# Reading a Helical Minibinder Against an Integrase SAM-like Domain

The target is the integrase SAM-like N-terminal domain-containing protein from Acidobacteriota, and the binder is a 77-residue minibinder.

Target sequence: MRSLQAWVSRRVGGWSLVRARGTMVRYRYREDVLTWLTRHGVCPRPSTPPALAHEFVNDLYRYELRRLREQLVSGTIPRIGYADRVVALRRKYPLVSLRPSEWAEPVS

Starting binder sequence: SKKFLIRLLKKLKEFAESEELKKIVDEIIEILSKPEKIDKKVMEKKIEKFKKAASSDSSVAGAYEEFIADLEELVNQ

Structure prediction before any mutation:
Amino acid sequence: MRSLQAWVSRRVGGWSLVRARGTMVRYRYREDVLTWLTRHGVCPRPSTPPALAHEFVNDLYRYELRRLREQLVSGTIPRIGYADRVVALRRKYPLVSLRPSEWAEPVS
Amino acid sequence: SKKFLIRLLKKLKEFAESEELKKIVDEIIEILSKPEKIDKKVMEKKIEKFKKAASSDSSVAGAYEEFIADLEELVNQ
């Protein structure tokens, strides 16, 4: 088996090339995107692909939404006002409305 | 549930800079992946190590608190 360094392309034939490109490629994130990421407690490195950061923020949103639903089912929060809480939660995550390509651009 | 928390922990590991943080995340995932009841004392020790390592890792320093709340909830079931 080739070494893991040669295996930089290891995520799949296509994914292997993308991984190698992602590793060598640096990104300039939009400043407004970085501001929101900081509010979520996420600080991407210049080598962090925007697709990876996008997946993480989406997973955080889905996690919070699941927690909110569980609180409703358990009776921890009342049914009245639940829809407003869902709307408020969605507004904490404007980044999920953007495509990953809109978060950052590759730089040379 | 355990499965979603494991998914989030794997993502956090991909963001982490610290090898110490990556190691403790793997240990927590291993515990969560087993079907047995979680040993409260063991997991509480892992949570404390996770807090320290995550608070020092600049890539994830603010995200870890949601994981802590869920881990503590699982331990207390």

Every structure and every change in binding described here is a computer prediction, and none has been confirmed by measurement.

## Trial 1: L8R/V60S

What happens when L8, an oily residue in the binder's first helix, becomes a positively charged arginine, while V60, in the loop before the fourth helix, becomes a small polar serine? The model of the starting design does not settle on a dependable placement against the target, so the contacts of L8 and V60 are unknown.

The pair is predicted to be harmful, by a plain margin, and the starting design stays the best so far. The new model is no more certain about its placement. Perhaps a charge suits position 8 less well than an oily side chain, but no contacts are available to test that idea.

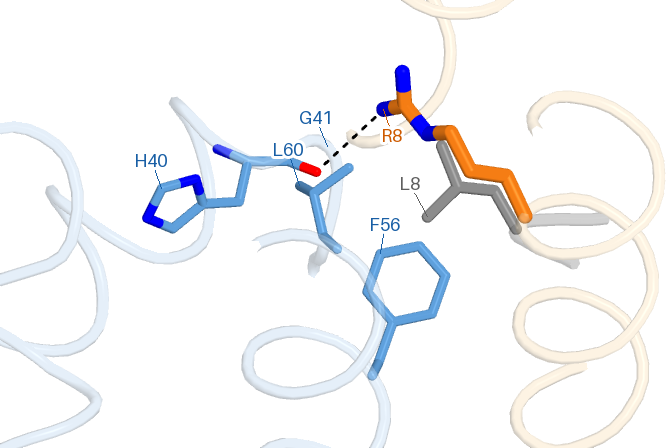
L8R in close-up, with the old side chain in gray, the new one in orange and target residues H40, G41, F56 and L60 in blue; the old binder is laid onto the new pose. The close-ups each come from a single predicted structure, whose polar contacts are dashed; a bond that most other predictions lack is treated as absent in the text.

## Trial 2: K11E/F15Y

Two more first-helix positions change in the starting design. K11 goes from positive to negative, and F15 gains a hydroxyl group as tyrosine. Would the target welcome a reversed charge and a slightly more polar ring?

The predicted effect is negative, again plainly, so neither substitution is kept. With no trustworthy interface before or after, the contacts cannot say which change matters more. The charge reversal at K11 is the more drastic of the two in chemical terms, though that alone does not make it the cause.

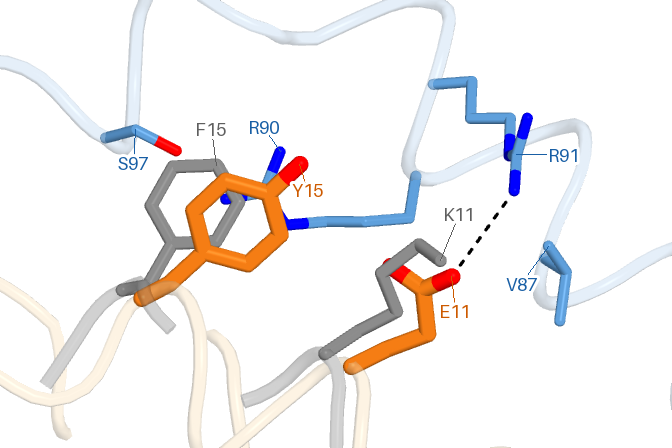
K11E and F15Y in close-up, with target residues V87, R90, R91 and S97; the old binder is laid onto the new pose.

## Trial 3: S1Y/F67M

Could a large aromatic side chain at the binder's first residue find something to hold? Here S1 becomes tyrosine, and F67, in the fourth helix, changes from a rigid ring to flexible methionine. The partners of both old residues are still undefined.

This trial is expected to hurt, and the starting design remains the one to beat. The model offers no reliable contacts for Y1 or M67. Losing the aromatic ring at position 67 may be part of the reason, but the two substitutions were not separated.

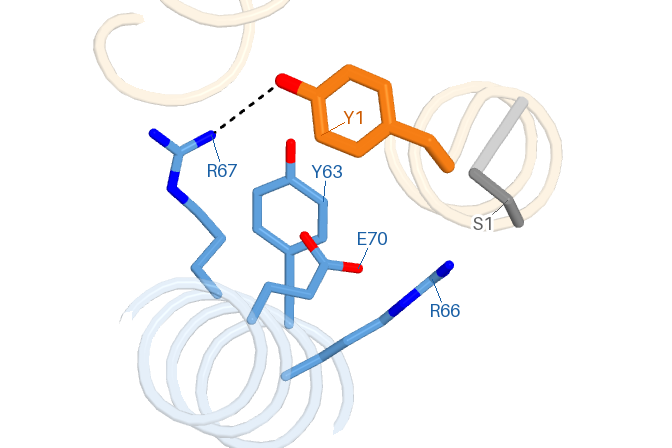
S1Y in close-up, with the target's Y63, R66, R67 and E70.

## Trial 4: L8K/A61N

Position 8 comes up again, this time with lysine in place of leucine. Alongside it, the small loop residue A61 becomes the larger, polar asparagine. Does a longer, more flexible positive side chain fare differently from arginine?

The combination is computed to be unfavorable, by a plain margin, and is set aside. No firm interface emerges. The result fits the idea that position 8 prefers an oily residue to a charged one, although A61N could also contribute.

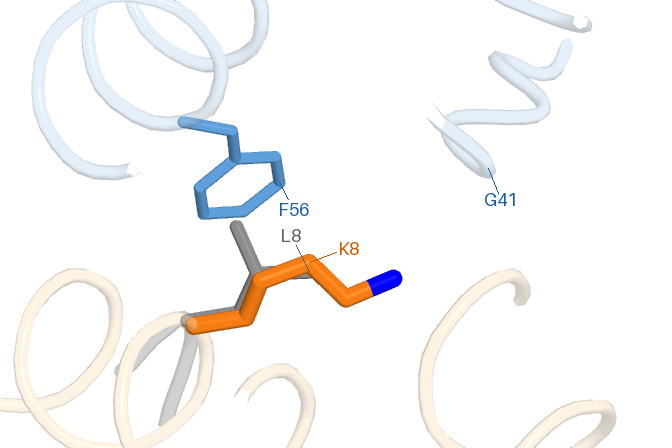
L8K in close-up, with target residues G41 and F56; the old binder is laid onto the new pose.

## Trial 5: F4L/L8S

What if two oily positions in the first helix are trimmed together? F4 loses its ring and becomes leucine, while L8 shrinks to polar serine. Neither old residue has a dependable contact in the starting model.

The predicted effect is negative, and plainly so; the starting design is still the best so far. The replacements have no defined partners either. Less oily surface along this helix is a reasonable suspicion, not a demonstrated cause.

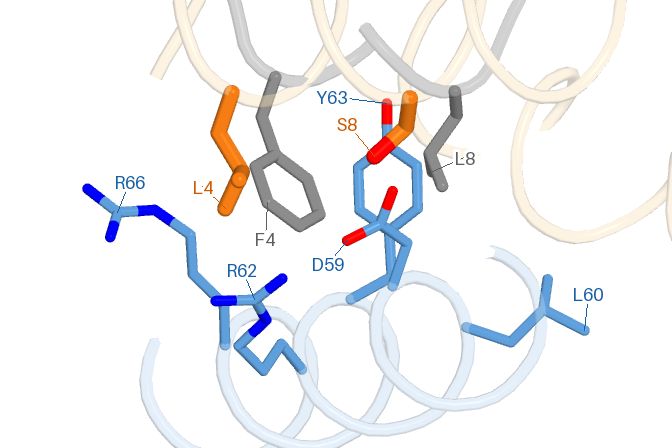
F4L and L8S in close-up, with target residues D59, L60, R62, Y63 and R66.

## Trial 6: E14Q/F15M

Now the neighbors E14 and F15, near the end of the first helix, change together. Glutamine removes a negative charge at 14, and methionine replaces a ring with a flexible oily chain at 15. Is either kind of side chain a better match for the target?

The pair is computed to be strongly favorable, and both substitutions are carried forward. The model now commits to an interface: Q14 rests against the target's L52, and M15 reaches L52, A53 and F56. An oily, flexible methionine plausibly suits that largely nonpolar patch, but the gain belongs to the pair, since neither change was tried alone.

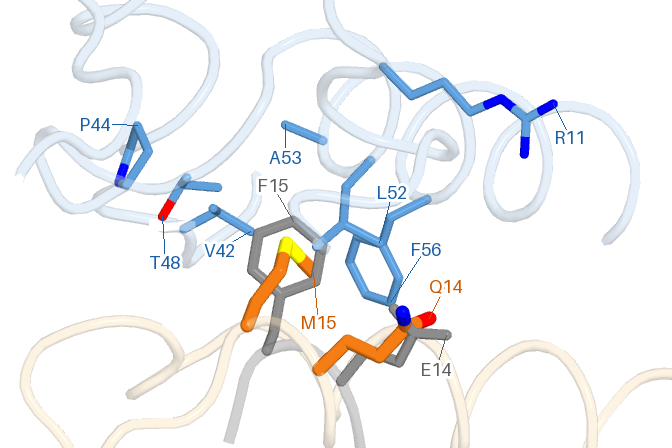
E14Q and F15M in close-up, with target residues R11, V42, P44, T48, L52, A53 and F56.

## Trial 7: E17R/G62S

With an interface to read, the question becomes sharper. E17, in the loop after the first helix, touches the target's R45 and forms a salt bridge with it. G62, in the loop before the fourth helix, shares a backbone-to-backbone hydrogen bond with G41. What if E17 becomes arginine, placing positive near positive, and G62 becomes serine?

Together they are predicted to be helpful, by a plain margin, and both join the best design so far. R17 still lies against R45 but without the salt bridge, while S62 makes only slight contact with H40 and G41. The backbone of the binder's A16 gains a hydrogen bond to R45. These contacts do not clearly explain the gain, because a favorable charge pairing has been lost.

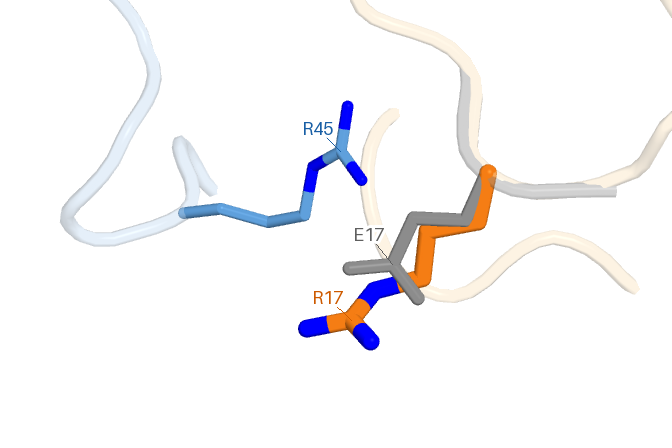
E17R in close-up, with target residue R45.

## Trial 8: F4Y/L8M

In the best design so far, F4 lies against the target's D59, R62 and Y63, and L8 nestles among F56, D59, L60 and Y63. Can F4 take on a hydroxyl and L8 become methionine, which is still oily, without disturbing this end of the helix?

The substitutions are expected to hurt badly, and they are dropped. The model loses its firm placement of the binder, so no new contacts can be described. The added polarity at position 4 may be unwelcome, but the share due to each residue is unknown.

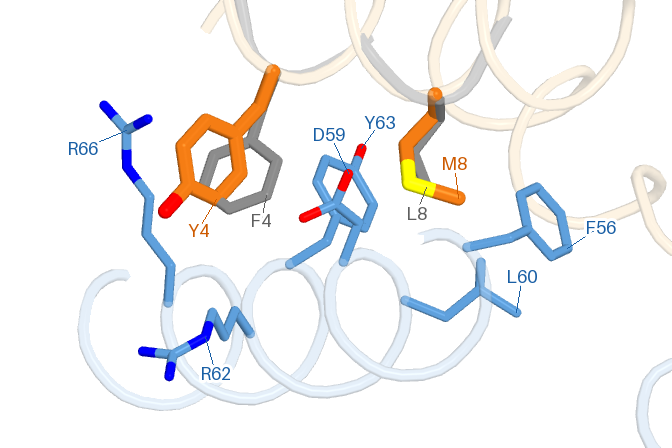
F4Y and L8M in close-up, with target residues F56, D59, L60, R62, Y63 and R66; the variant is laid onto the earlier design's pose.

## Trial 9: M15G/D70S

M15 now touches V42, L52, A53 and F56. In the fourth helix, D70 contacts Y63 and R67, with a hydrogen bond to the first and a salt bridge to the second. How much would the interface miss them if M15 became glycine, with no side chain to speak of, and D70 became uncharged serine?

The predicted effect is negative and large, and the best design so far is unchanged. No dependable pose survives. The pair removes both an oily contact and a negative charge facing R67, either of which could plausibly matter.

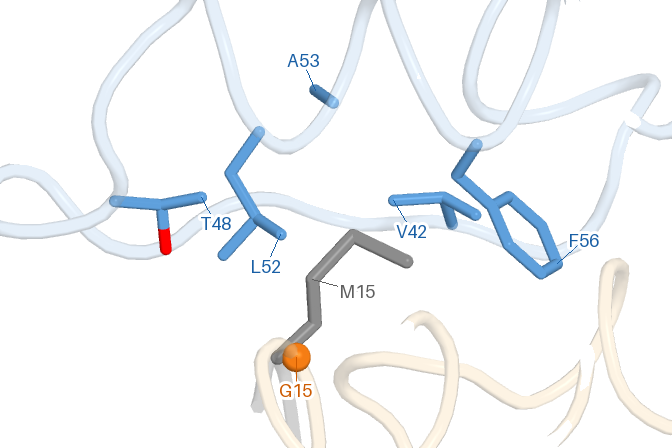
M15G in close-up, with target residues V42, T48, L52, A53 and F56; the variant is laid onto the earlier design's pose.

## Trial 10: K11R/V60Y

Is one positive charge as good as another? K11 lies along L52, E55 and F56 and forms a salt bridge with D59; arginine would keep its charge in a bulkier form. At the same time V60, which only grazes G41, becomes a large tyrosine.

This is computed to be strongly unfavorable, and neither substitution is kept. The predicted interface dissolves, leaving nothing to compare. Since the charge at 11 is preserved, added bulk at one or both positions is a possible reason.

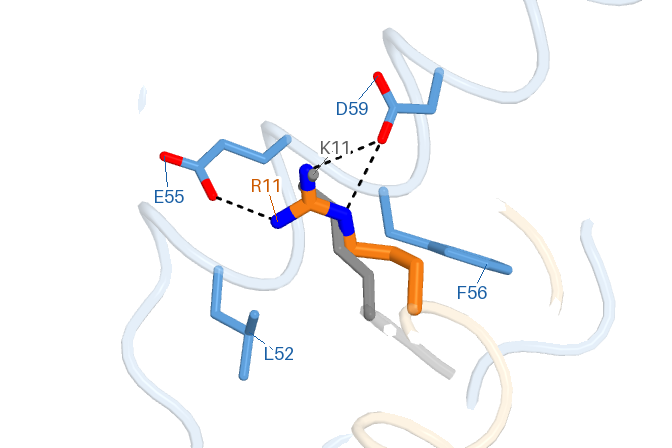
K11R in close-up, with target residues L52, E55, F56 and D59.

## Trial 11: M15E/F67W

M15 still touches V42, L52, A53 and F56, while F67 in the fourth helix lies against F56, L60 and Y63. What follows if M15 becomes negatively charged glutamate and F67 becomes tryptophan, a larger aromatic?

The pair is predicted to be very harmful, so M15 and F67 stay. The binder no longer has a trusted position on the target. A charge among mostly nonpolar neighbors is a likely problem at 15, though the larger ring at 67 may also play a part.

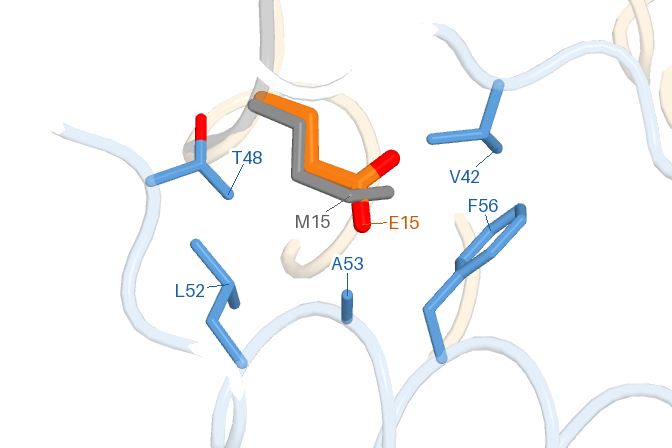
M15E in close-up, with target residues V42, T48, L52, A53 and F56; the variant is laid onto the earlier design's pose.

## Trial 12: F4S/Q14W

Suppose the contact of F4 with D59, R62 and Y63 is given up for a small serine, while Q14, which rests on L52, becomes a broad tryptophan. Could new aromatic surface at 14 make up for what leaves position 4?

The predicted effect is strongly negative, and both substitutions are discarded. W14 has no reliable contacts in the model, and neither has S4. Losing the large oily ring at 4 is a plausible cause, but the bulk at 14 is not ruled out.

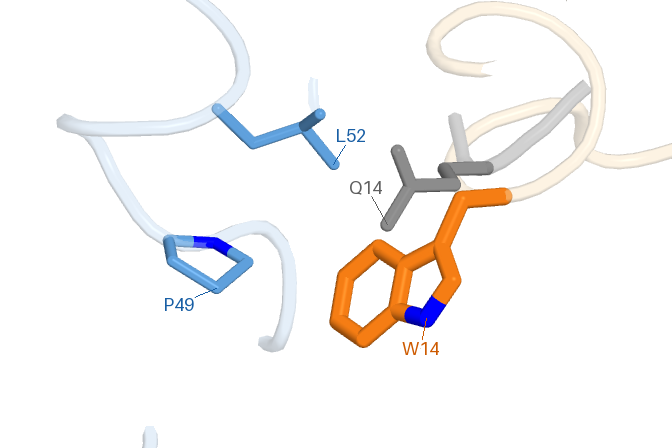
Q14W in close-up, with target residues P49 and L52; the variant is laid onto the earlier design's pose.

## Trial 13: F4I/F67L

Do the two phenylalanines need to be aromatic, or merely oily? F4 touches D59, R62 and Y63, and F67 touches F56, L60 and Y63. Here they become isoleucine and leucine, which are oily but have no ring.

The change is expected to hurt, by a large margin, and the best design so far stands. Once more the model finds no settled interface. Oiliness alone seems not to be enough for the pair, which suggests that ring size or aromatic character counts at one position or both.

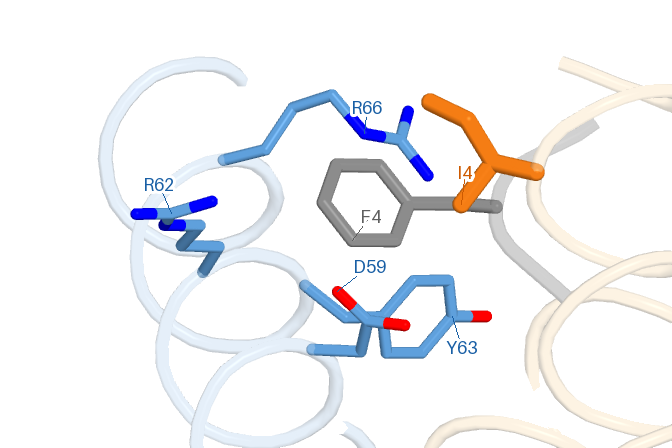
F4I in close-up, with target residues D59, R62, Y63 and R66.

## Trial 14: L8I/D70E

Now two conservative changes meet. L8, in contact with F56, D59, L60 and Y63, becomes isoleucine, equally oily but differently branched. D70, with its hydrogen bond to Y63 and salt bridge to R67, becomes glutamate, which keeps the charge on a longer chain. Does the interface notice?

The pair is computed to be favorable, by a plain margin, and both substitutions are carried forward. I8 keeps F56 and L60, while E70 keeps its contact with Y63 and its salt bridge to R67. Elsewhere, the binder's E73 gains a salt bridge to R67 and A63 gains contact with G41, but F4 loses R62 and F67 loses Y63. The extra charge pairing may help, though the contacts show losses as well as gains.

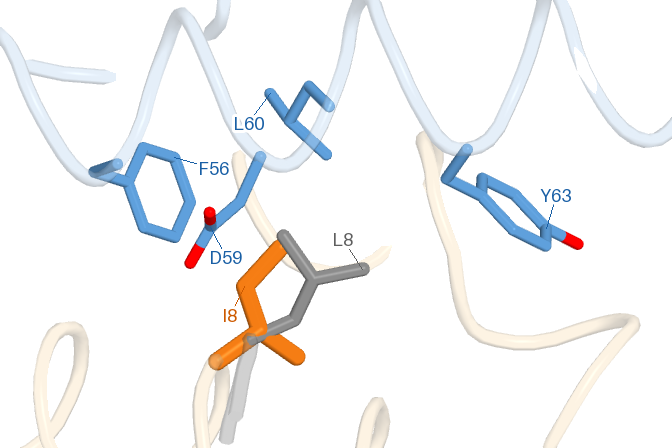
L8I in close-up, with target residues F56, D59, L60 and Y63.

## Trial 15: S62F/A69G

S62 barely meets H40 and G41, and A69, in the fourth helix, has no steady contact with the target. If S62 becomes a large phenylalanine and A69 becomes glycine, is there anything to gain?

The pair is predicted to be harmless, with next to no change, so the best design so far is retained. F62 does lie against G41, but A63 loses its backbone-to-backbone hydrogen bond with that same residue. Those two effects may roughly offset each other.

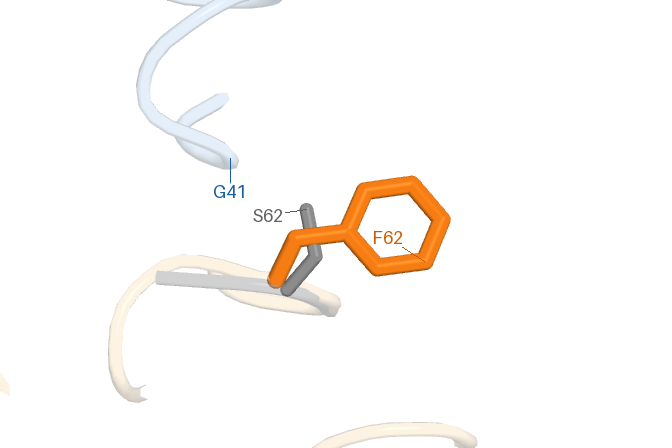
S62F in close-up, with target residue G41.

## Trial 16: I8L/R17K

What if position 8 returns to leucine, while R17 becomes lysine and keeps its positive charge? In the best design so far, I8 touches F56 and L60, and R17 lies against R45.

The predicted effect is negative and large, and neither substitution is kept. The model again loses its hold on the binder's position. Both changes are mild in chemical terms, and the contacts do not explain so large a drop.

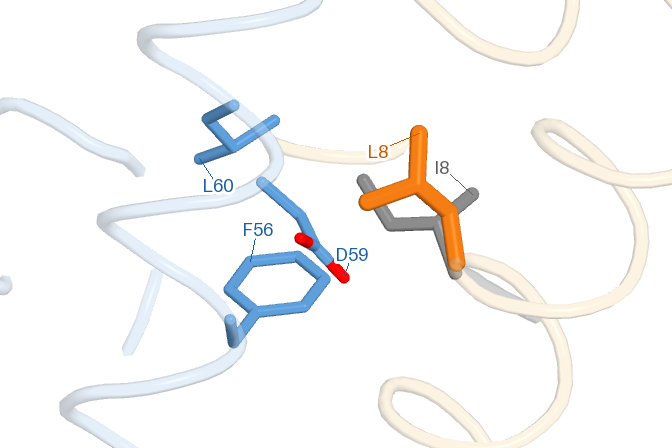
I8L in close-up, with target residues F56, D59 and L60.

## The final design

The overall best is the design reached in trial 14. It carries E14Q/F15M, E17R/G62S and L8I/D70E, and is predicted to be far better than the start.

Final binder sequence: SKKFLIRILKKLKQMARSEELKKIVDEIIEILSKPEKIDKKVMEKKIEKFKKAASSDSSVASAYEEFIAELEELVNQ

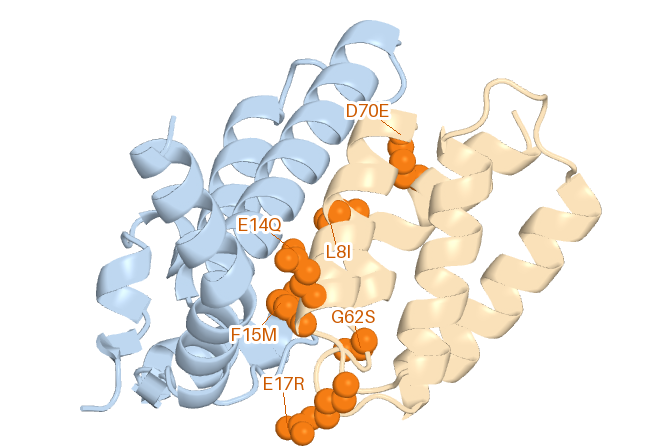
The whole final complex, with the target in pale blue, the binder in pale orange and the side chains that differ from the start shown as orange spheres.

## What this target wants from a binder

The predictions favor an oily stripe along the binder's first helix, facing the target's V42, L52, A53, F56 and L60. F4, I8, L12 and M15 supply it. Keep phenylalanine at 4, since leucine, tyrosine, serine and isoleucine all fared worse, each alongside another change. Position 8 favors an oily side chain over a charged or small polar one, with isoleucine in the best design. At 15, methionine is favored, and glycine, glutamate and tyrosine are poor bets.

Charge belongs at particular places. K11 pairs with the target's D59, and neither glutamate nor arginine did well there. In the fourth helix, E70 and E73 pair with R67, so a negative side chain at 70 looks better than serine. F67 adds an aromatic contact with F56 and L60, and methionine, tryptophan and leucine are all unpromising replacements.

The loop before the fourth helix meets G41 and C43 largely through its backbone. Position 62 seems tolerant, while larger or more polar side chains at 60 and 61 came only with losses. R17 beside R45 remains a puzzle, and is no general license to place like charges together. Because every trial joined two substitutions, these are leanings for each position, not isolated effects.